Shaping a minibinder against CutA

Our target is the divalent-cation tolerance protein CutA from Acidobacteriota, or possibly one domain of it.

Here is its sequence: MKSEAIVVLTTAPNIKEGETLAQKIIKSKLAACVQVLPPMKSFYWWENDVQIDSEHLLLIKTLSVKFSELKEFIQANHSYDVPEIIALKASDVAENYLVWMKNYLSE

And here is our starting binder, 82 residues long: GKLMRIIILTIAIAEVKEILAPIKARIEVLFNELVKQDPSTEEGARKDAELRAEMRPEYRKAFTAKTELVILKRQLRRVERQ

The two are predicted to dock like this:
């Protein structure tokens, strides 16, 4: 089965943790690119009320074959007890970019 | 009473954190070895695979412990609100 390109979404509570996570993900070849976005407001339901936090979104560009290991890495290394981890399938990827991703990830 | 329940839950949380700490330390050691491997070589690829296989059960143990922390922390917050 061919591995498809995906974008995995997760968050970090501050820039230092976001950058540390991104570096580890890249160095361990779990993703080809990680972007850490500027602070955003997150609104979610927790303990019978709406919570508001400031967080950084991480956009993790990788292949579907890496998702299971990436998920386990994030769960183990994230400061949150229950981190957000959502994979989005890329419908199309520019050919040279996909080749670059596959070469780094040894796929 | 309320105070005794808080003490019991606080101790339980500390005990799970004590279980989690060596798991995290083991993961860090394995991760540091993993990033040294050159997977473009046959030996590096073999060692890389071995390290990832060794890390996988540690990740699962960490997930189990973190799940227990979620449950205990929720219980503690509920008692504190009473």
């Amino acid at each position: 089965m061919k591995s498809e390109a995906i974008v995995v979404l997760t968050t970090a509570p501050n820039i230092k943790e976001g950058e540390t996570l991104a570096q580890k993900i890249i160095k361990s070849k779990l993703a080809a690119c990680v972007q850490v976005l500027p602070p955003m407001k997150s609104f979610y339901w927790w303990e019978n009320d709406v919570q508001i936090d400031s967080e950084h979104l991480l956009l993790i560009k990788t292949l579907s074959v890496k998702f299971s290991e990436l998920k386990e890495f994030i769960q183990a290394n994230h400061s949150y007890d229950v981190p957000e981890i959502i994979a989005l399938k890329a419908s199309d990827v520019a050919e040279n970019y996909l080749v670059w991703m596959k070469n780094y990830l040894s796929e | 009473g309320k105070l005794m329940r808080i003490i019991i839950l606080t101790i339980a949380i500390a005990e799970v954190k004590e279980i989690l700490a060596p798991i995290k330390a083991r993961i860090e050691v394995l991760f540091n070895e993993l990033v040294k491997q050159d997977p473009s070589t046959e030996e590096g690829a073999r060692k890389d695979a071995e390290l990832r296989a060794e890390m996988r059960p540690e990740y699962r143990k960490a997930f189990t412990a973190k799940t227990e922390l979620v449950i205990l922390k929720r219980q503690l917050r509920r008692v504190e609100r009473q």

The site on the target spans two helical stretches, around Lys24 to Ser28 and Ser68 to Asn77, a loop carrying Asp81, and a nearby patch at Trp46 and Glu47. Every structure, and every gain, loss or tie, is a computational estimate rather than a measurement. Each variant is built on the current lead, our best design so far, and compared with it. Mutations are always in the binder.

Variant 1. We begin with F31Y, L34Y and R52L. Phe31 rests against the target's Lys24, Ser28 and Phe73, Leu34 grazes Ser28, and Arg52 bonds to Ser28's backbone and pairs with Glu69. Modelling the trio suggests far poorer binding, so we keep the starting design. No reliable pose emerges. Leucine cannot make arginine's polar bonds, a plausible cost, but either tyrosine could also be responsible.

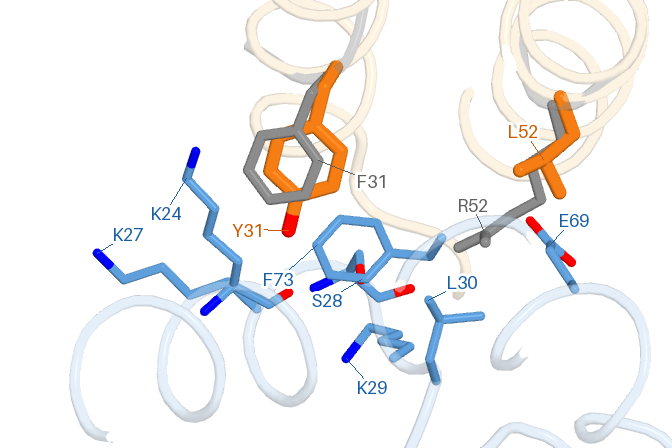
F31Y and R52L laid onto the earlier pose near the target's Ser28, Glu69 and Phe73, with old side chains gray, new ones orange and target residues blue. These views use one predicted model apiece and draw its polar contacts as dashes; the text follows the consensus of the predictions, so the two can differ.

Variant 2. Next come T64E and L69K, at two positions without steady target contact. With both in place, the binder is predicted to outbind the current lead, and replaces it. Glu64 still makes no lasting contact, but Lys69 forms a salt bridge with the target's Asp81. The binder's Arg56 also engages Ser68, Glu69 and Glu72. The new charge pair is an attractive explanation, though the mutations arrive together.

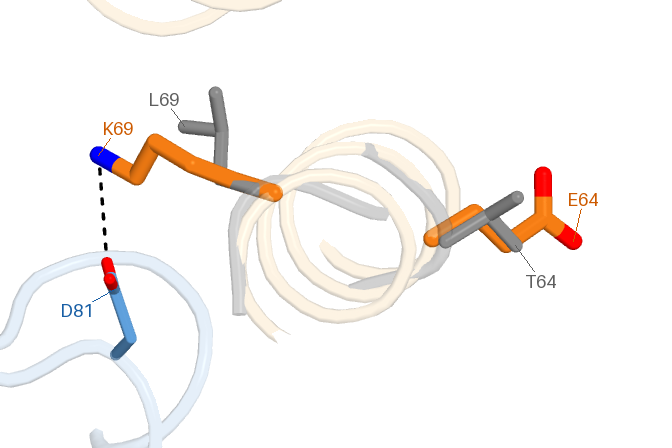
L69K and T64E, with the target's Asp81.

Variant 3. F63L changes a ring that lies against the target's Gln75. The change is about neutral for predicted binding, and we don't keep it. Leucine covers the same glutamine, while the binder's Leu34 settles against Ser28. Apparently this contact doesn't require an aromatic ring.

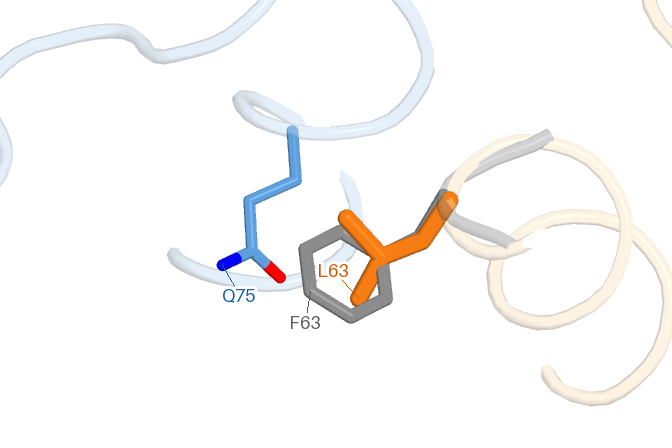
F63L beside the target's Gln75.

Variant 4. Now take V35I, where valine leans on the target's Lys27. When it is applied, binding should persist roughly unchanged, and the current lead stays. Isoleucine meets the same lysine, so its extra carbon seems to add little.

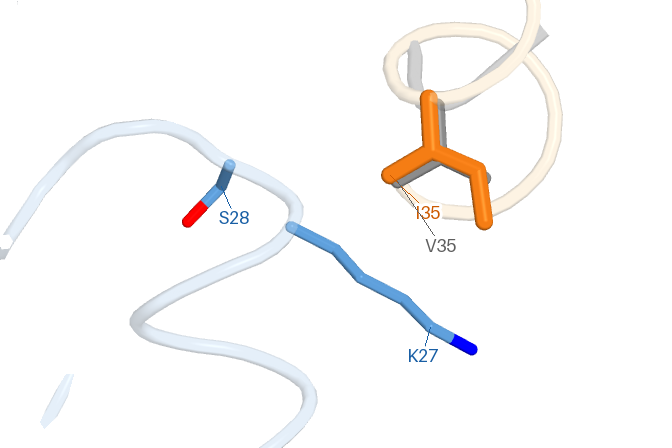
V35I with the target's Lys27 and Ser28.

Variant 5. Here we combine R56K and K66H. Arg56 reaches the target's Ser68, Glu69 and Glu72, while Lys66 hydrogen-bonds to the backbone of Gln75, His78 and Tyr80. For predicted binding, the pair is severely detrimental, and is discarded. The model cannot place the binder with confidence. Histidine may be too short for that backbone cluster, and lysine lacks arginine's broad bonding head, but we can't separate these effects.

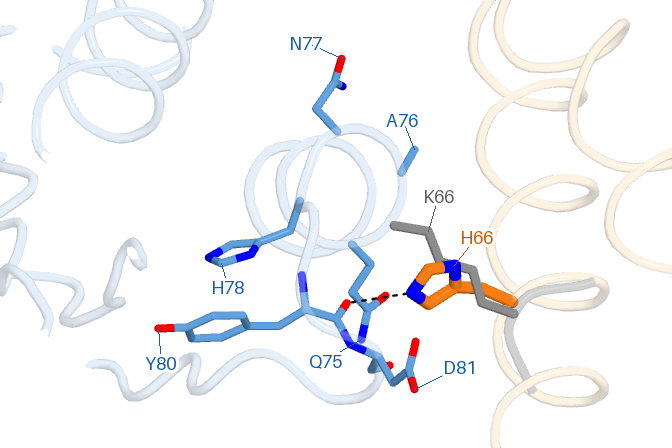
K66H with the target's Gln75, His78, Tyr80 and Asp81.

Variant 6. Consider E28D, L34I and V70K. Glu28 pairs with the target's Lys24, Leu34 just brushes Ser28, and Val70 sits against Asp81 and Val82. The calculation suggests much poorer binding, leaving the current lead in place. There is no trustworthy pose to inspect. A long, charged lysine might crowd the space valine fills, though any of the three could matter.

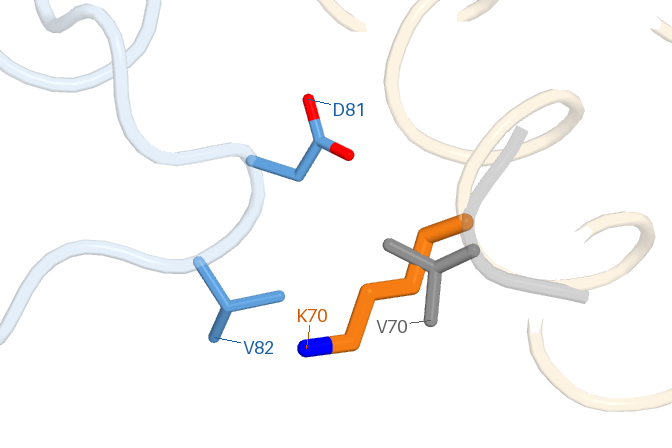
V70K laid onto the earlier pose, by the target's Asp81 and Val82.

Variant 7. K69E reverses the charge of a lysine paired with the target's Asp81. With it in place, the binder is predicted to fall far short of the current lead, so Lys69 stays. No convincing complex forms in the model. This time a single mutation is responsible, and the likely reason is that attraction to Asp81 becomes repulsion.

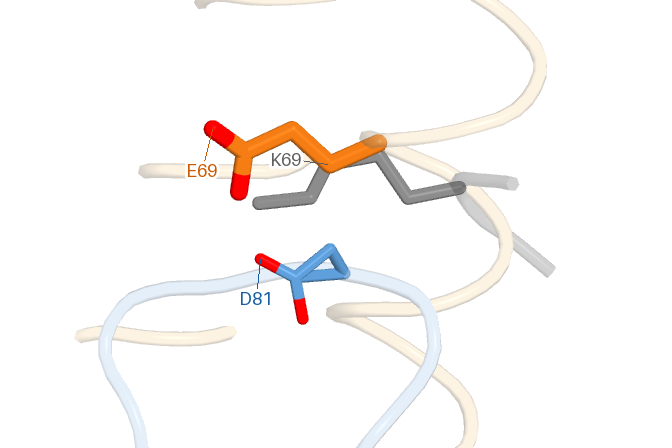
K69E near the target's Asp81.

Variant 8. We turn to E28D with F31E. Glu28 bridges to the target's Lys24, and Phe31 covers Lys24, Ser28 and Phe73. The change hurts predicted binding, and we drop it. Asp28 preserves the salt bridge. Glu31 touches Phe73 and hydrogen-bonds to Asn77, but leaves Lys24 and Ser28, and the binder's Arg56 and Arg60 lose contacts too. One new hydrogen bond probably doesn't repay the lost ring packing, although Asp28 may contribute.

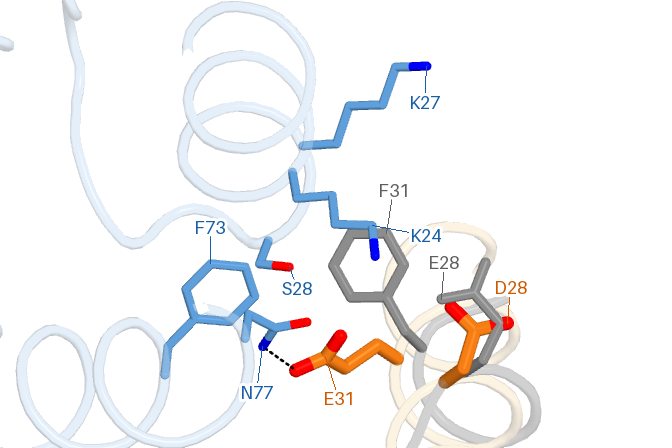
F31E and E28D with the target's Lys24, Ser28, Phe73 and Asn77.

Variant 9. F31Q, V35E and K73E alter that same ring, the valine on the target's Lys27, and a lysine paired with Asp81. When they are applied, binding should weaken sharply, so none is kept. The binder's position becomes uncertain. Two nonpolar contacts turn polar and an acid is introduced near Asp81, and any of these could be costly.

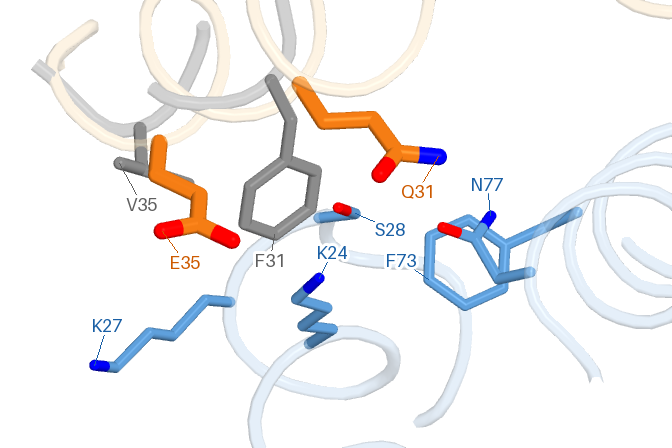
F31Q and V35E with the target's Lys24, Lys27, Ser28 and Phe73.

Variant 10. V35I returns, joined by A62V. Val35 touches the target's Lys27, and Ala62 touches Ala76. For predicted binding, the pair is beneficial, and becomes the current lead. Both keep their partners. The binder's Lys66 gains contact with Asp81, while Arg56 leaves Glu69 and Arg60 leaves Glu72. Since V35I alone was neutral, A62V probably matters, alone or in combination, perhaps by fitting more snugly against Ala76.

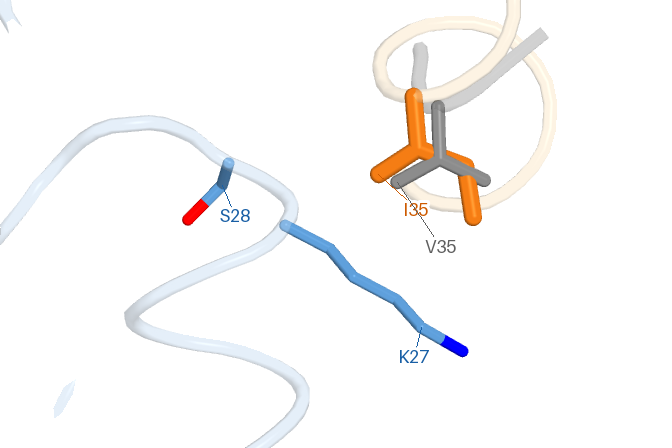
V35I beside the target's Lys27 and Ser28.

Variant 11. Now we try L34A and P39V. Leu34 skims the target's Ser28, and Pro39, in a loop, rests on Lys29. Modelling suggests far poorer binding, and we discard both. No dependable pose is found. Such modest contacts hardly explain this; losing leucine's bulk or proline's rigidity might disturb the binder's own shape.

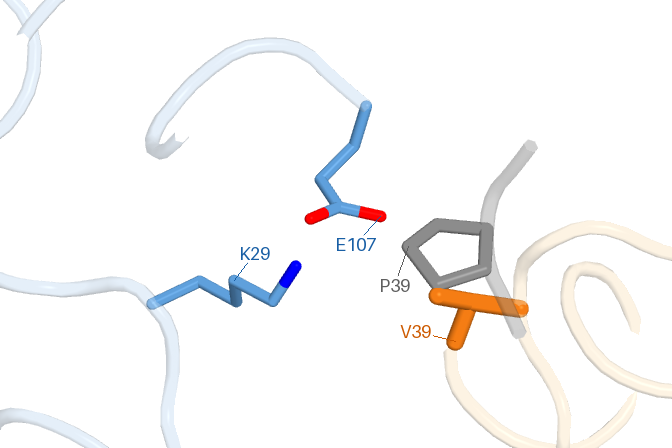
P39V with the target's Lys29 and Glu107.

Variant 12. P57V replaces a proline in the binder's second helix that has no steady target contact. With it in place, the binder is predicted to outperform the current lead, and we carry it forward. Valine makes no steady contact either, but neighbouring Arg56 regains the target's Glu69, while Pro39 leaves Lys29. Valine restores a backbone hydrogen-bond donor, so a more regular helix may explain the gain.

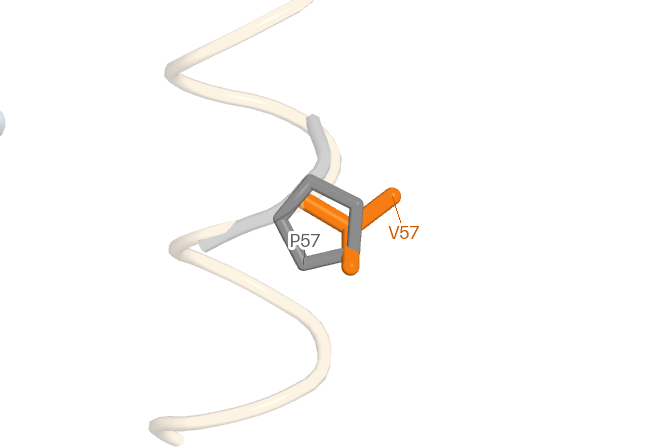
P57V, with no target residue close enough to draw.

Variant 13. Next are R52K and K73D. Arg52 holds the target's Ser28 backbone and Glu69, and Lys73 pairs with Asp81. The change hurts computed binding, so the current lead stands. Lys52 scarcely reaches Glu69, Asp73 sits near the like-charged Asp81, and the binder's Arg56 loses Ser68 and Glu69. Both lost bonds and repulsion probably contribute.

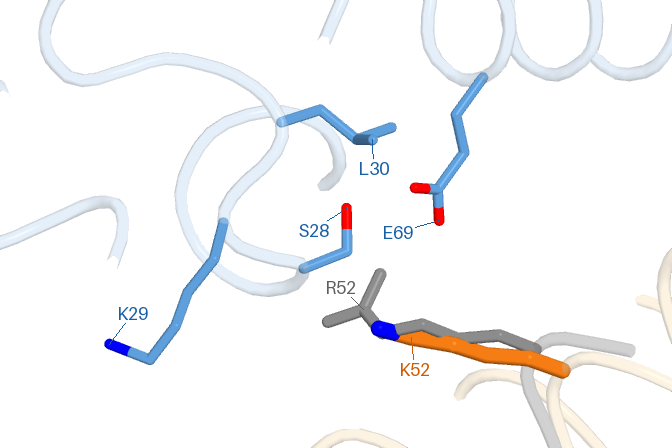
R52K with the target's Ser28 and Glu69.

Variant 14. R56N and K69N change the arginine spanning the target's Ser68, Glu69 and Glu72, and a lysine paired with Asp81. When they are applied, binding should weaken greatly, and we keep neither. Asn56 only brushes Glu72, and Asn69 makes a hydrogen bond to Asp81 in place of the salt bridge. Short, neutral side chains seem ill suited to this acidic surface.

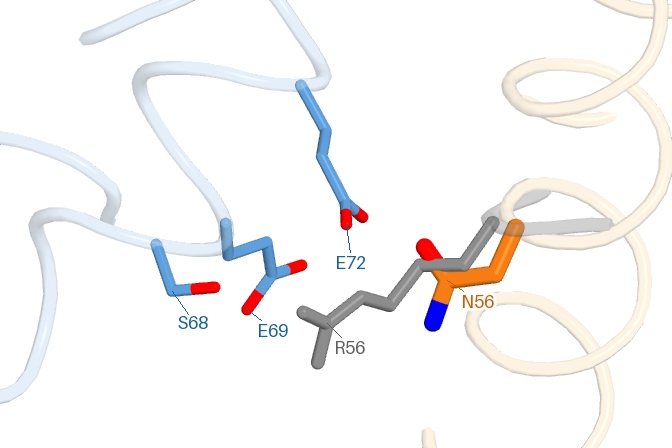
R56N with the target's Ser68, Glu69 and Glu72.

Variant 15. Here we have E42P, F63L and A65R. Phe63 lies on the target's Gln75, while Glu42 and Ala65 have no steady partners there. For predicted binding, the set is beneficial, giving a new current lead. Leu63 keeps Gln75, and Pro42 and Arg65 make no lasting contact. Elsewhere, Leu34 meets the target's Ser28 and Arg60 regains Glu72, while Phe31 leaves Phe73. F63L was neutral earlier, so the other two may help indirectly, but the contacts don't settle it.

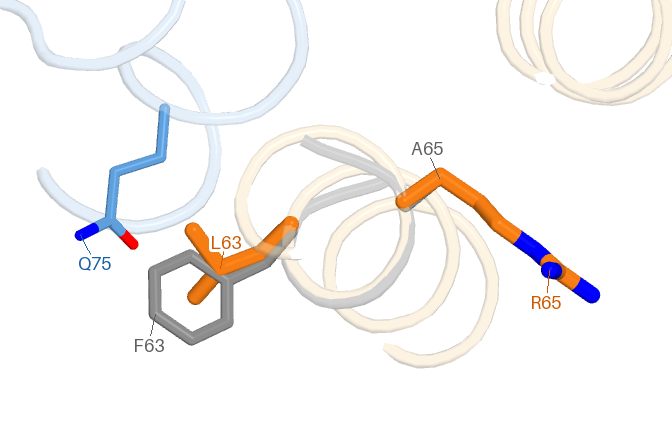
F63L and A65R, with the target's Gln75.

Variant 16. K66R changes the lysine that bonds to the target's backbone at Gln75, His78 and Tyr80 and touches Asp81. The calculation suggests poorer binding, so Lys66 stays. Yet arginine keeps all those contacts, adding a backbone bond to Ser79 and a salt bridge with Asp81. The contacts don't explain the loss; perhaps lysine's compact tip fits with less strain.

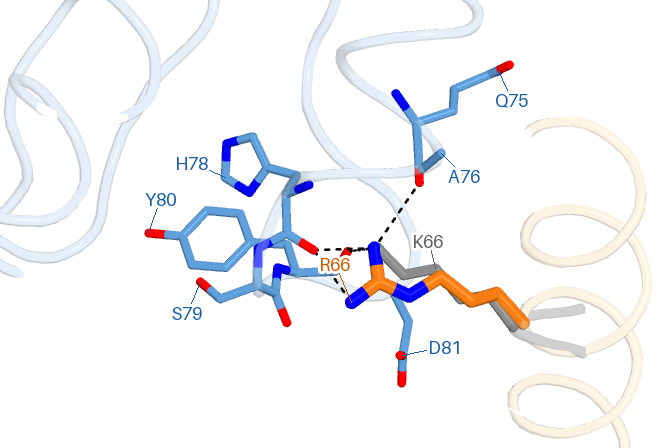
K66R with the target's Gln75, His78, Ser79, Tyr80 and Asp81.

Variant 17. R52Y replaces the arginine linking the target's Ser28 backbone and Glu69. With it in place, the binder is predicted to underperform the current lead by a wide margin, and we set it aside. Tyrosine merely leans on Glu69. The binder's Phe31 picks up Lys27, but Leu34 loses Ser28, and Arg56 loses Ser68 and Glu69. Together with the leucine and lysine variants, this suggests the position needs arginine's combination of reach, charge and hydrogen bonding.

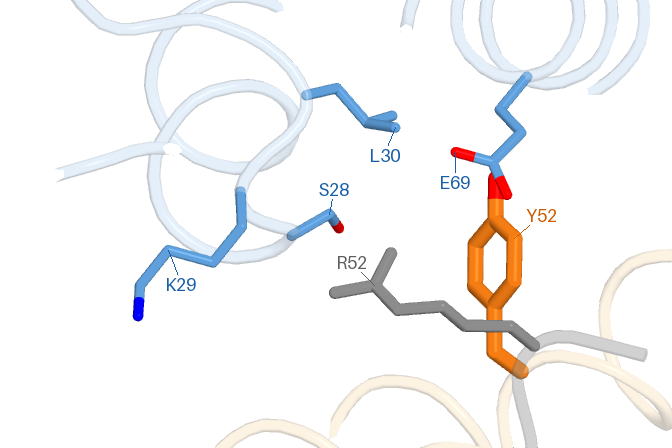
R52Y with the target's Ser28 and Glu69.

Our best design is therefore variant 15, carrying V35I, E42P, P57V, A62V, F63L, T64E, A65R and L69K. It is predicted to bind far better than the start, with a confidently modelled interface.

Its sequence is: GKLMRIIILTIAIAEVKEILAPIKARIEVLFNELIKQDPSTPEGARKDAELRAEMRVEYRKVLERKTEKVILKRQLRRVERQ

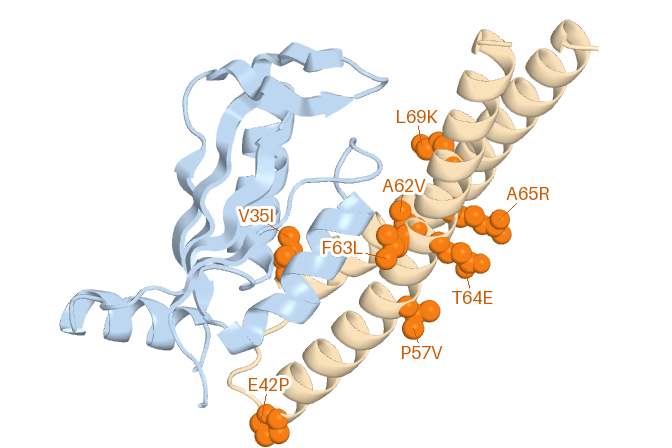
The final complex, with the target pale blue, the binder pale orange, and side chains that differ from the start as orange spheres.

So what does this target want? The predictions favor a positively charged second helix. Arg52, Arg56 and Arg60 face the target's Glu69 and Glu72, Lys69 and Lys73 face Asp81, and Arg77 reaches Trp46 and Glu47. At 66 they favor lysine, bonded to the target's backbone.

They also favor packing between those charges: Tyr59 on the target's Glu72, Phe73 and Ala76, valines at 62 and 70, and leucine or phenylalanine at 63. On the first helix, Glu28 pairs with the target's Lys24, while nonpolar Phe31, Leu34 and Ile35 cover Lys24, Lys27 and Ser28. Away from the contacts, valine is preferred to proline at 57.

The predictions argue against acids facing Asp81, against replacing Arg52 and, with less certainty, against shortening Arg56 or making position 31 polar. And as position 66 shows, keeping the charge and adding contacts need not improve predicted binding.